# Mutations on an antibody against UPF0235 protein DMG05_04450

Target, UPF0235 protein DMG05_04450: MSARVLTKPQGLSISVKVVPGASKTVIVGFEGDFVKIRLAAPPVDGKANRELIDYISKLLSVPKSKVHIQSGLTSKRKVILIENDDGTKLREILSSFESTEPVKRS

Starting antibody Fv, heavy chain H and light chain L, each numbered sequentially: VH: EVQLLESGGGLVQPGGSLRLSCAASGFTFSKYRMSWVRQAPGKGLELVSDISKLENSYATYYSDSVKDRFTISRDDSKNTLYLQMNSLRAEDTAVYYCTVNWRWALYYWGQGTLVTVSS VL: DIQLTQSPSSLSASVGDRVTITCRASQSVNFAGIDYLHWYQQKPGKAPKLLIYRASNLASGVPSRFSGSGSGTDFTLTISSLQPEDFATYYCQHYVLSSSTFGGGTKVEIK

Co-folded model of the target and the binder:
């Protein structure tokens, strides 16, 4: 169970920690109560925020207009709100990063 | 160490029903998505259905070829995956594999159970 | 739906040879920055076995002579030095968020 993802009346809240300036935008795992995301965008002129919104929109197959940076616009630690989303798809995606390899093969 | 043991296959007439079971051991069953994959004799592989974990409300998927006829379920207390197959057709004839789904890859496979649908 | 075309459909090679198998997707298999393309080995009468997941990650317990490469739509499985136990059919698979397609397979025969 994780505070990283909370279902709210207005939608789904995600706590993220971003690492700008990467070659590729991808979820890399967790850091405490945050989903850690590398962003293929510099941390300037709102470019990282736009890349994050684009990434979340594609990840969840939702319009960009429903994806909001609710807090942390100038911070590496952000809270993202997705309107009218129950979190099923996101939790399915994130569960792969929480699970370990079932058992190492000998 | 990891074992997936399918059972419940056999010969059945068109229109009949079968229930497949997959007994799992050697890993924490409840932590993983599970999938059924089938292979018709001498043919390639097809995803039949998958089922998620409790934290995702056991969400399910069915291929179009089996939707509304097959039902996937799991019992985490018994470490068992099930596939209820109704309204069986000749084209459902295949070996059915139970698989552990990790990072959307089919990481471990059972030996399979043969289902033959023939009059 | 994404279609996967494997090439060749079959091949014969000698022990020690480098073997290359390709898998081409009708559209990109990249989802959220990750290529969800997996490789399996199946020996006659046996269940498939995972070799490579997410294009290039070697599954635990798989010999290092197996490797995967590629991105987007074009992927390759390489066996650097073919061994007698590598006689099998190899399948690629696209699989993410319950959407799945398998390639038609490549049968590798040892001379």
């Amino acid at each position: 169970m994780s505070a990283r993802v909370l279902t709210k009346p207005q939608g789904l809240s995600i706590s993220v920690k971003v690492v700008p300036g990467a070659s590729k935008t991808v979820i890399v795992g967790f850091e405490g109560d945050f989903v850690k995301i590398r962003l293929a965008a510099p941390p300037v002129d709102g470019k990282a925020n736009r890349e994050l919104i684009d990434y979340i929109s594609k990840l969840l197959s939702v319009p960009k207009s429903k994806v909001h940076i609710q807090s942390g616009l100038t911070s590496k630690r952000k809270v993202i709100l997705i309107e009218n989303d129950d979190g099923t798809k996101l939790r399915e995606i994130l569960s792969s990063f929480e699970s370990t390899e079932p058992v190492k093969r000998s | 160490e990891v074992q997936l043991l399918e059972s419940g296959g056999g010969l059945v007439q068109p229109g009949g029903s079968l229930r497949l079971s997959c007994a799992a051991s050697g890993f924490t069953f409840s932590k993983y998505r599970m999938s059924w994959v089938r292979q018709a004799p001498g043919k390639g592989l097809e995803l039949v259905s998958d089922i998620s974990k409790l934290e995702n409300s056991y969400a399910t998927y069915y291929s179009d070829s089996v939707k509304d006829r097959f039902t996937i379920s799991r019992d985490d207390s018994k470490n068992t995956l099930y596939l209820q197959m109704n309204s069986l057709r000749a084209e459902d004839t295949a070996v059915y594999y139970c698989t552990v789904n990790w990072r959307w890859a089919l990481y471990y496979w059972g030996q399979g159970t043969l289902v033959t649908v023939s009059s | 739906d994404i279609q996967l075309t494997q090439s060749p459909s079959s091949l014969s090679a000698s022990v020690g040879d480098r073997v290359t198998i390709t898998c081409r997707a009708s559209q990109s298999v990249n989802f959220a920055g990750i290529d969800y393309l997996h490789w399996y080995q199946q020996k006659p009468g046996k269940a498939p076995k995972l070799l490579i997941y997410r294009a290039s990650n070697l599954a635990s317990g798989v010999p290092s002579r197996f490797s995967g490469s590629g991105s987007g739509t074009d992927f390759t499985l390489t066996i650097s030095s073919l061994q007698p136990e590598d006689f099998a059919t190899y399948y690629c698979q696209h699989y993410v968020l319950s959407s799945s397609t398998f390639g038609g397979g490549t049968k590798v025969e040892i001379k």

Every structure and every change in binding described here is computed by a model that scores predicted interfaces; none is measured.

## Step 1: glutamate in place of H:Tyr32, leucine in place of H:Ser52, phenylalanine in place of H:Tyr108

What do these three heavy-chain mutations do together? H:Tyr32, in CDR-H1, hydrogen-bonds to the backbone of target Thr100 and packs against target Pro102. H:Ser52, in CDR-H2, hydrogen-bonds to target Glu92. H:Tyr108, in CDR-H3, packs against target Pro102 and Arg105 and hydrogen-bonds to the backbone of target Val103.

The triple mutant is a poorer predicted binder, so the starting design remains the best design so far. The model can't place the new side chains reliably. One plausible factor is that glutamate brings negative charge near an already acidic stretch of the target, but the three effects can't be separated.

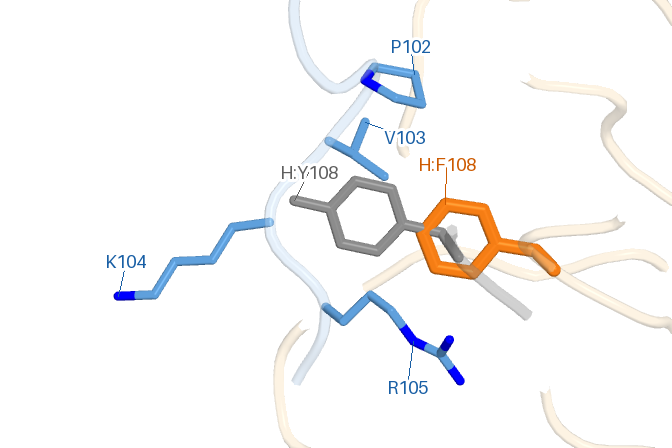
Phenylalanine in place of H:Tyr108, near target Pro102, Val103, Lys104 and Arg105; the old side chain is gray, the new one orange and the target's residues blue. Each close-up shows one of several predicted models, with close polar atoms joined by dashes; the text follows the consensus of the predictions, so the two can differ.

## Step 2: phenylalanine in place of H:Tyr32, alanine in place of L:Val96

Does H:Tyr32 need its hydroxyl, which phenylalanine lacks? The tyrosine's contacts are those of Step 1. L:Val96, in CDR-L3, has no steady contact with the target.

Predicted affinity is lower, and the starting design is kept. Neither new side chain has a dependable position. Losing the hydrogen bond to target Thr100 may contribute, though the change at L:Val96 clouds the answer.

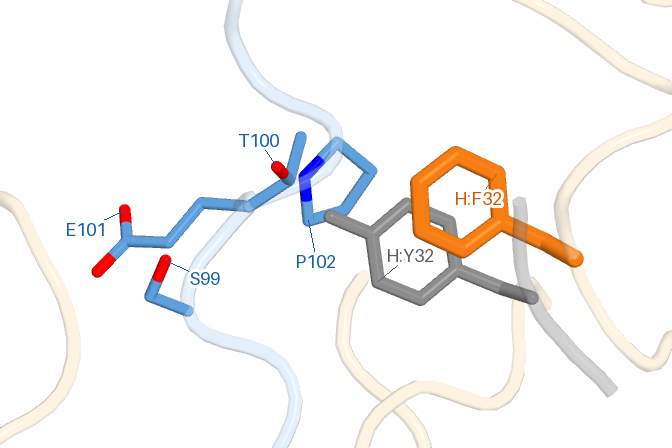
Phenylalanine in place of H:Tyr32, near target Ser99, Thr100, Glu101 and Pro102.

## Step 3: phenylalanine in place of H:Trp102, tyrosine in place of H:Trp104, tyrosine in place of L:Ser60

Can other aromatics stand in for two CDR-H3 tryptophans? H:Trp102 hydrogen-bonds to target Ser99 and to the backbone of target Thr100, and packs against target Thr100, Glu101 and Pro102. H:Trp104 only grazes target Glu92 and Ser96. L:Ser60, in CDR-L2, hydrogen-bonds to target Glu101.

This combination is predicted to bind worse, and the starting design still leads. The new contacts can't be read with confidence. Phenylalanine's side chain can't hydrogen-bond as tryptophan's does, which may be part of the cost.

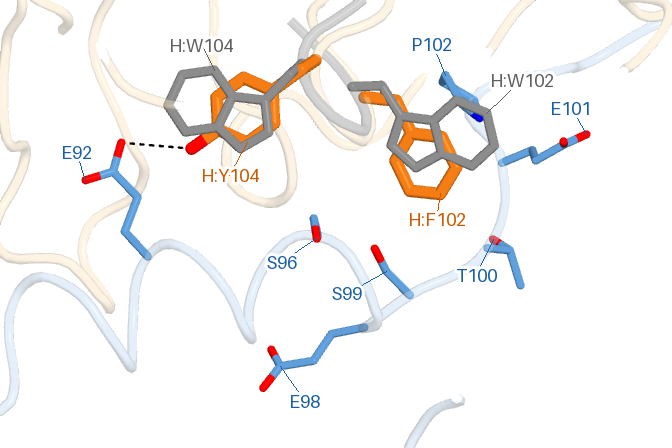
Phenylalanine in place of H:Trp102 and tyrosine in place of H:Trp104, near target Glu92, Ser96, Glu98, Ser99, Thr100, Glu101 and Pro102.

## Step 4: phenylalanine in place of H:Tyr32, lysine in place of H:Arg33

Phenylalanine returns at position 32 with a different partner. What happens now? H:Tyr32 still has its hydrogen bond and its packing on target Pro102, while H:Arg33, also in CDR-H1, forms a salt bridge with target Glu92.

The pair is predicted to boost binding and becomes the best design so far. H:Phe32 packs against target Glu101 and Pro102, and H:Lys33 keeps the salt bridge. Elsewhere, H:Val100 now packs on target Pro102, H:Trp104 packs on target Ile93, and L:Arg54 hydrogen-bonds to the backbone of target Ser96; H:Tyr108 loses its bond to target Val103. Keeping a positive charge opposite Glu92 probably helps the pair work.

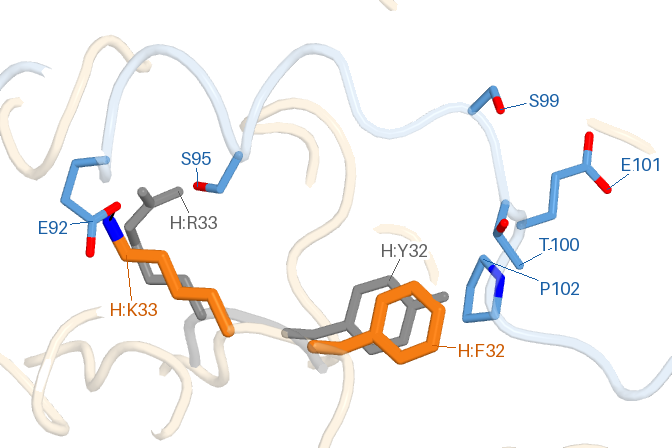
Phenylalanine in place of H:Tyr32 and lysine in place of H:Arg33, near target Glu92, Ser95, Ser99, Thr100, Glu101 and Pro102.

## Step 5: alanine in place of H:Phe32, valine in place of L:Phe31, phenylalanine in place of L:Tyr36

How much do the aromatic rings matter? H:Phe32 packs against target Glu101 and Pro102. L:Phe31, in CDR-L1, packs against target Leu59 and Ile93. L:Tyr36, in the same loop, lightly touches target Ser96 and Phe97.

Predicted affinity is far lower, and the Step 4 design is kept. No reliable placement emerges for the new side chains. Alanine and valine are smaller than phenylalanine, so lost packing is a reasonable suspect, without showing which position matters most.

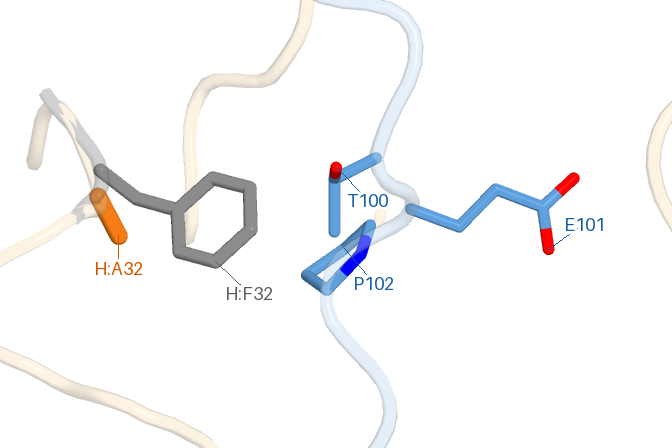
Alanine in place of H:Phe32, with the variant laid onto the earlier design's pose, near target Thr100, Glu101 and Pro102.

## Step 6: tyrosine in place of H:Phe32, threonine in place of H:Lys53

What if the hydroxyl comes back? H:Phe32 has its packing on target Glu101 and Pro102; H:Lys53, in CDR-H2, lightly touches target Ser95.

Predicted binding is essentially unchanged, so the Step 4 design stays in place. H:Tyr32 hydrogen-bonds to the backbone of target Thr100 and Glu101 and packs on target Pro102, while H:Thr53 makes no steady contact. H:Lys31 gains a salt bridge with target Glu98, but H:Asn56 gives up its hydrogen bond to target Glu92 for one to the backbone of target Thr88. These gains and losses may roughly cancel.

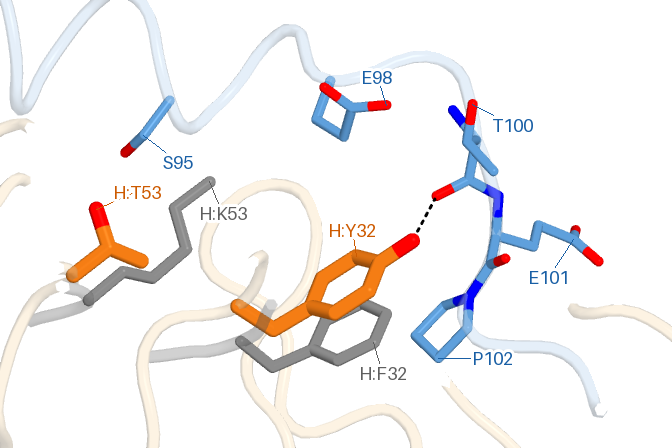
Tyrosine in place of H:Phe32 and threonine in place of H:Lys53, near target Ser95, Glu98, Thr100, Glu101 and Pro102.

## Step 7: histidine in place of H:Tyr107, lysine in place of L:Arg54, isoleucine in place of L:Leu97

Are three fairly modest swaps tolerated? H:Tyr107, in CDR-H3, packs on target Pro102. L:Arg54, in CDR-L2, hydrogen-bonds to the backbone of target Ser96. L:Leu97, in CDR-L3, packs on target Glu92.

The trio is a much poorer predicted binder, and the best design so far doesn't change. With no trustworthy view of the new side chains, the contacts don't explain the size of the drop or assign it to one position.

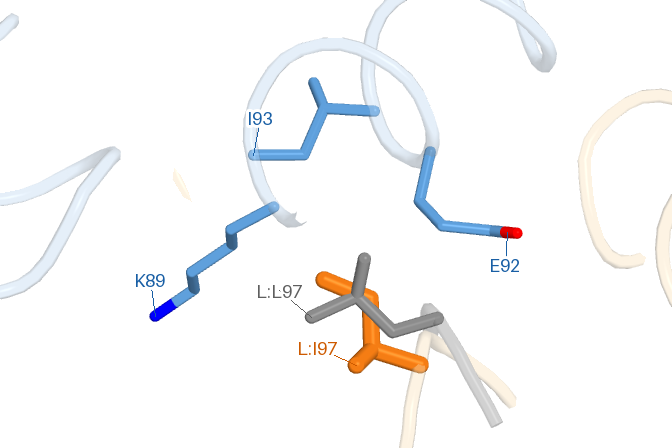
Isoleucine in place of L:Leu97, near target Lys89, Glu92 and Ile93.

## Step 8: alanine in place of H:Gly26, leucine in place of H:Phe32, arginine in place of L:Phe31

Can a charged residue replace the light-chain aromatic? L:Phe31 packs on target Leu59 and Ile93, H:Phe32 on target Glu101 and Pro102, and H:Gly26, in CDR-H1, grazes target Val103 and Lys104.

Predicted affinity barely moves, and the Step 4 design is retained. L:Arg31 hydrogen-bonds to target Ser61 and to the backbone of target Leu59, but its charge lies close to that of target Lys89. H:Ala26 packs on target Lys104, whereas H:Leu32 has no steady contact. H:Trp104 also loses its packing on target Ile93 and Ser96. New polar contacts may be offsetting the lost packing.

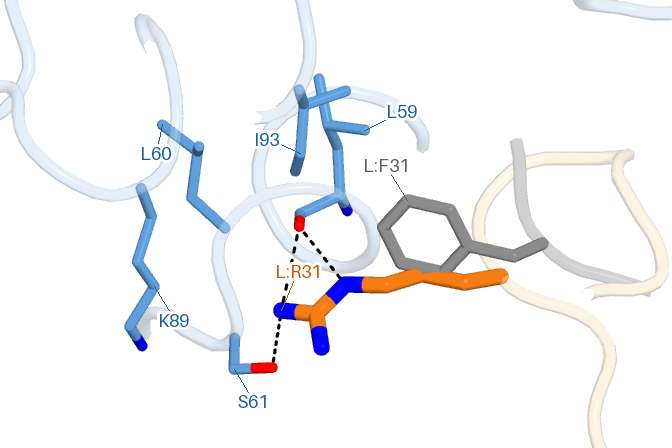
Arginine in place of L:Phe31, near target Leu59, Leu60, Ser61, Lys89 and Ile93.

## Step 9: isoleucine in place of L:Ala32, tryptophan in place of L:Gly33

Is there room for larger side chains in CDR-L1? Both residues work through their backbones: L:Ala32 hydrogen-bonds to target Tyr55, and L:Gly33 to target Lys24.

The double mutant is predicted to diminish binding, leaving the Step 4 design ahead. L:Ile32 packs on target Tyr55 and Leu59. L:Trp33 packs on target Lys24 and Val26 and hydrogen-bonds to the backbone of target Thr25. Yet both original backbone bonds disappear, perhaps because the added bulk disturbs a close fit.

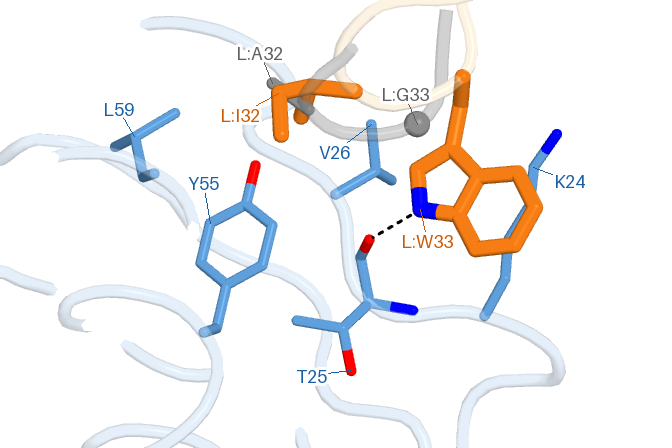
Isoleucine in place of L:Ala32 and tryptophan in place of L:Gly33, near target Lys24, Thr25, Val26, Tyr55 and Leu59.

## Step 10: serine in place of H:Asn56, glutamine in place of H:Trp102

Could a polar side chain do the work of H:Trp102? The tryptophan hydrogen-bonds to the backbone of target Glu98 and Thr100 and packs along target Ser99 to Pro102. H:Asn56, in CDR-H2, packs on target Arg91 and hydrogen-bonds to target Glu92.

The answer is a lower predicted affinity, and the mutations are not carried forward. H:Gln102 keeps only the bond to the backbone of target Thr100, and H:Ser56 makes only light contacts. Glutamine has no aromatic surface, which may explain the lost packing.

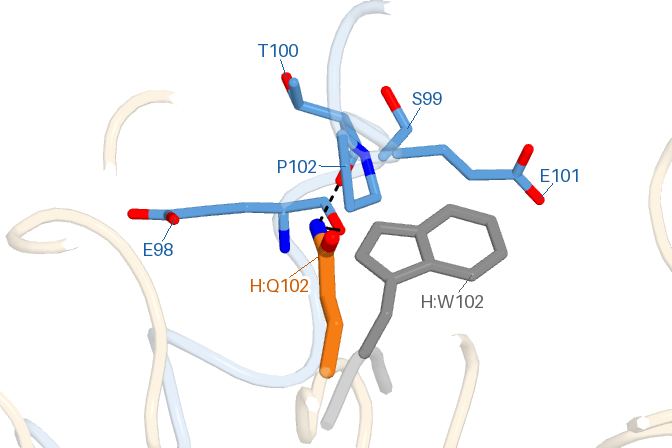
Glutamine in place of H:Trp102, near target Glu98, Ser99, Thr100, Glu101 and Pro102.

## Step 11: lysine in place of H:Arg103, aspartate in place of L:Asn30

What does a like-charged swap do at H:Arg103? This CDR-H3 residue packs on target Ser96 and hydrogen-bonds to the backbone of target Glu98. L:Asn30, in CDR-L1, has no steady contact.

The new pair is a better predicted binder and becomes the best design so far. Its contacts don't explain why: H:Lys103 only grazes target Ser96 and Glu98, L:Asp30 touches nothing steadily, and H:Val100 loses its packing on target Pro102. L:Ser60 does gain packing on target Lys104.

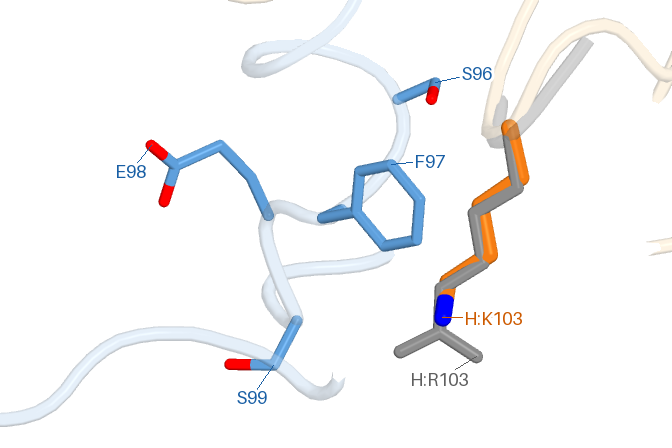
Lysine in place of H:Arg103, near target Ser96, Phe97, Glu98 and Ser99.

## Step 12: asparagine in place of H:Gly26, histidine in place of L:Tyr95

Do mutations at the margins register? H:Gly26 lightly touches target Val103, and L:Tyr95, in CDR-L3, has no steady contact.

Predicted binding stays about level, so the Step 11 design is kept. H:Asn26 still only skims the target, at Val103 and Lys104, and L:His95 remains without steady contact. H:Val100 regains target Pro102, while L:Ser60 loses target Lys104 and L:Leu97 loses target Lys89. With so little direct contact, a small effect is unsurprising.

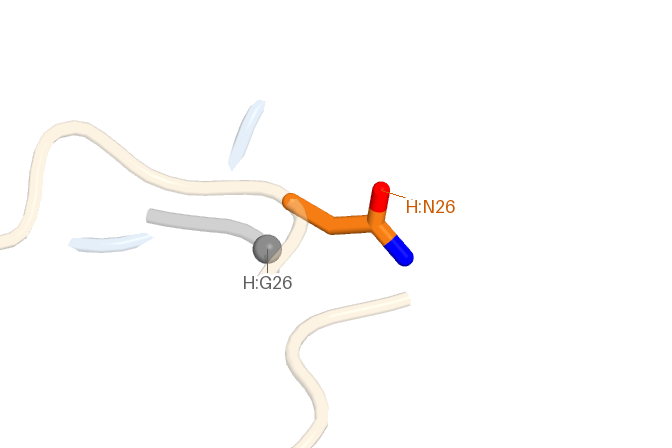
Asparagine in place of H:Gly26, with no target residue close enough to be drawn.

## Step 13: asparagine in place of H:Gly26, lysine in place of H:Ser57, serine in place of L:Tyr36

Does H:Asn26 fare differently in new company? H:Gly26 has its light touch on target Val103, H:Ser57, in CDR-H2, has no steady contact, and L:Tyr36 grazes target Ser96 and Phe97.

This trio is predicted to bind better and takes over as the best design so far. The new residues make light contacts at most. The gains lie elsewhere: H:Val100 packs on target Pro102, H:Lys103 hydrogen-bonds to the backbone of target Glu98, and H:Tyr108 to that of target Pro102. The contacts don't show which mutation is responsible.

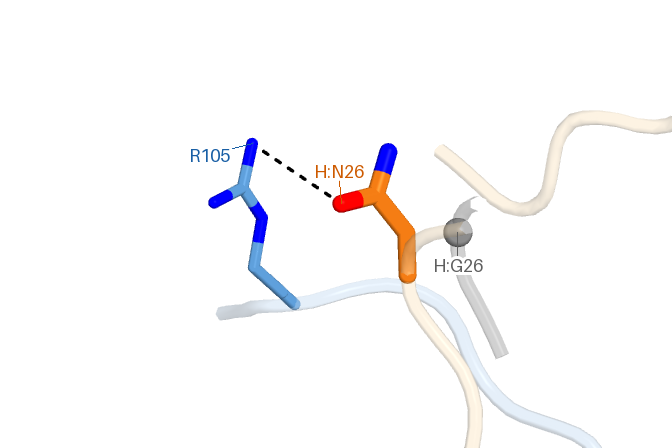
Asparagine in place of H:Gly26, near target Arg105.

## Step 14: asparagine in place of H:Ser52, tryptophan in place of L:Gly33

Tryptophan returns at L:Gly33, whose backbone hydrogen-bonds to target Lys24. H:Ser52 hydrogen-bonds to target Glu92. Can asparagine keep that bond, and does the pair help?

H:Asn52 does keep it, yet the pair is predicted to bind far worse, and the Step 13 design stands. L:Trp33 packs on target Lys24, but the backbone bond there is gone, as are L:Ala32's bond to target Tyr55 and L:Ile34's packing on target Val26. As in Step 9, tryptophan's bulk may be upsetting this loop.

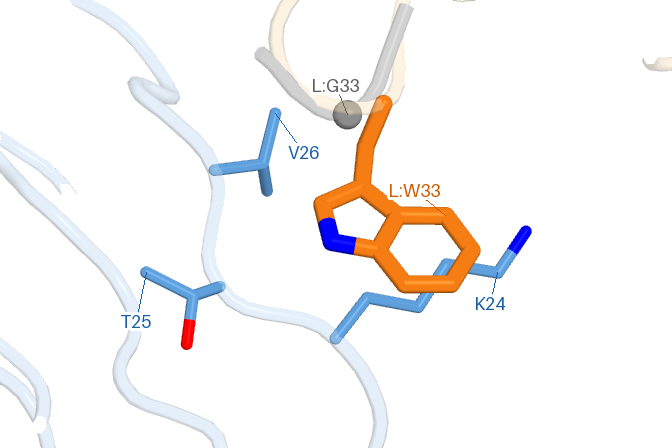
Tryptophan in place of L:Gly33, near target Lys24, Thr25 and Val26.

## Step 15: leucine in place of H:Phe27, aspartate in place of H:Asn56, leucine in place of L:Ala32

What does a negative charge do at H:Asn56? The asparagine packs on target Arg91 and Glu92 and hydrogen-bonds to target Ser95. H:Phe27, in CDR-H1, grazes target Pro102 and Val103. L:Ala32 packs on target Tyr55 and hydrogen-bonds to it through its backbone.

Predicted affinity falls sharply, and nothing is carried forward. The new side chains have no dependable positions. Aspartate near target Glu92 would bring like charges together, a possible contributor among three.

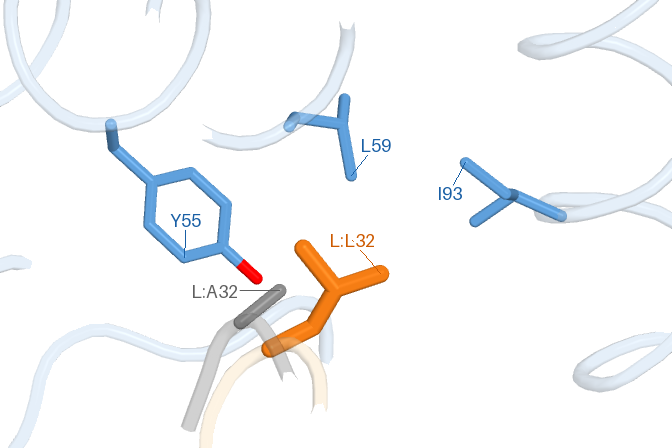
Leucine in place of L:Ala32, near target Tyr55, Leu59 and Ile93.

## Step 16: valine in place of H:Asn26, threonine in place of H:Trp104, lysine in place of L:Arg54

Which matters here, the edge or the center? H:Asn26 only grazes target Val103, Lys104 and Arg105. H:Trp104 packs on target Ile93 and Ser96, and L:Arg54 hydrogen-bonds to target Ser96, backbone included.

The triple mutant is a far poorer predicted binder, and the Step 13 design remains the best. H:Val26 and H:Thr104 make only light contacts, and L:Lys54 loses the hydrogen bonds. Threonine is much smaller than tryptophan, so lost packing may contribute.

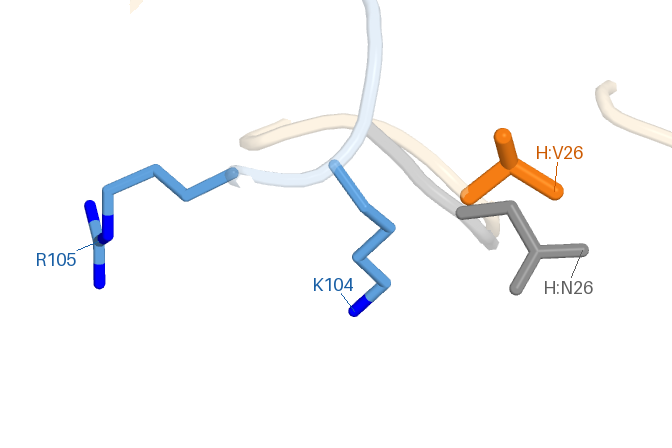
Valine in place of H:Asn26, near target Lys104 and Arg105.

## The final design

The Step 13 design is the overall best, a far better predicted binder than the start, with a moderately confident predicted interface. It carries H:Asn26, H:Phe32, H:Lys33, H:Lys57, H:Lys103, L:Asp30 and L:Ser36.

Final antibody Fv: VH: EVQLLESGGGLVQPGGSLRLSCAASNFTFSKFKMSWVRQAPGKGLELVSDISKLENKYATYYSDSVKDRFTISRDDSKNTLYLQMNSLRAEDTAVYYCTVNWKWALYYWGQGTLVTVSS VL: DIQLTQSPSSLSASVGDRVTITCRASQSVDFAGIDSLHWYQQKPGKAPKLLIYRASNLASGVPSRFSGSGSGTDFTLTISSLQPEDFATYYCQHYVLSSSTFGGGTKVEIK

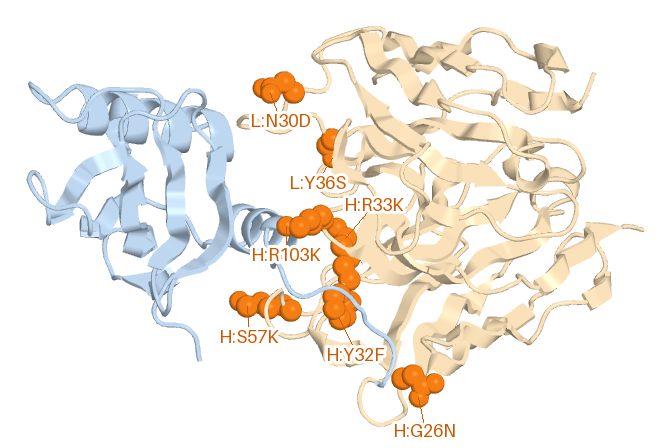
The whole final complex, with the target pale blue, the binder pale orange, and the side chains that differ from the start shown as orange spheres.

## What this target wants from a binder

The predictions favor a heavy chain that grips the target's stretch from Glu98 to Val103. H:Trp102 is central: phenylalanine and glutamine there both appear in weaker combinations. H:Tyr107 and H:Tyr108 add aromatic contacts around Pro102. At position 32, phenylalanine and tyrosine both serve; leucine appears in a combination that breaks even, so an aromatic looks useful rather than essential.

Around target Glu92, the favored partners are a positive charge at position 33, where arginine and lysine both form the salt bridge, and small polar residues at H:Ser52 and H:Asn56. Added negative charge nearby is best avoided, though aspartate was seen only alongside other mutations. H:Trp104 suits target Ile93 and Ser96, and L:Arg54 appears preferable to lysine, which features in two much weaker combinations.

In CDR-L1, the predictions favor keeping L:Ala32 and L:Gly33 small, so that their backbones can reach target Tyr55 and Lys24; every larger residue there comes with weaker predicted binding. L:Phe31 offers packing on target Leu59 and Ile93, though arginine is tolerated in one combination.

Finally, residues with little direct contact can still accompany gains, as H:Lys103, L:Asp30, H:Lys57 and L:Ser36 do. Because they arrived in groups, their separate contributions remain unknown.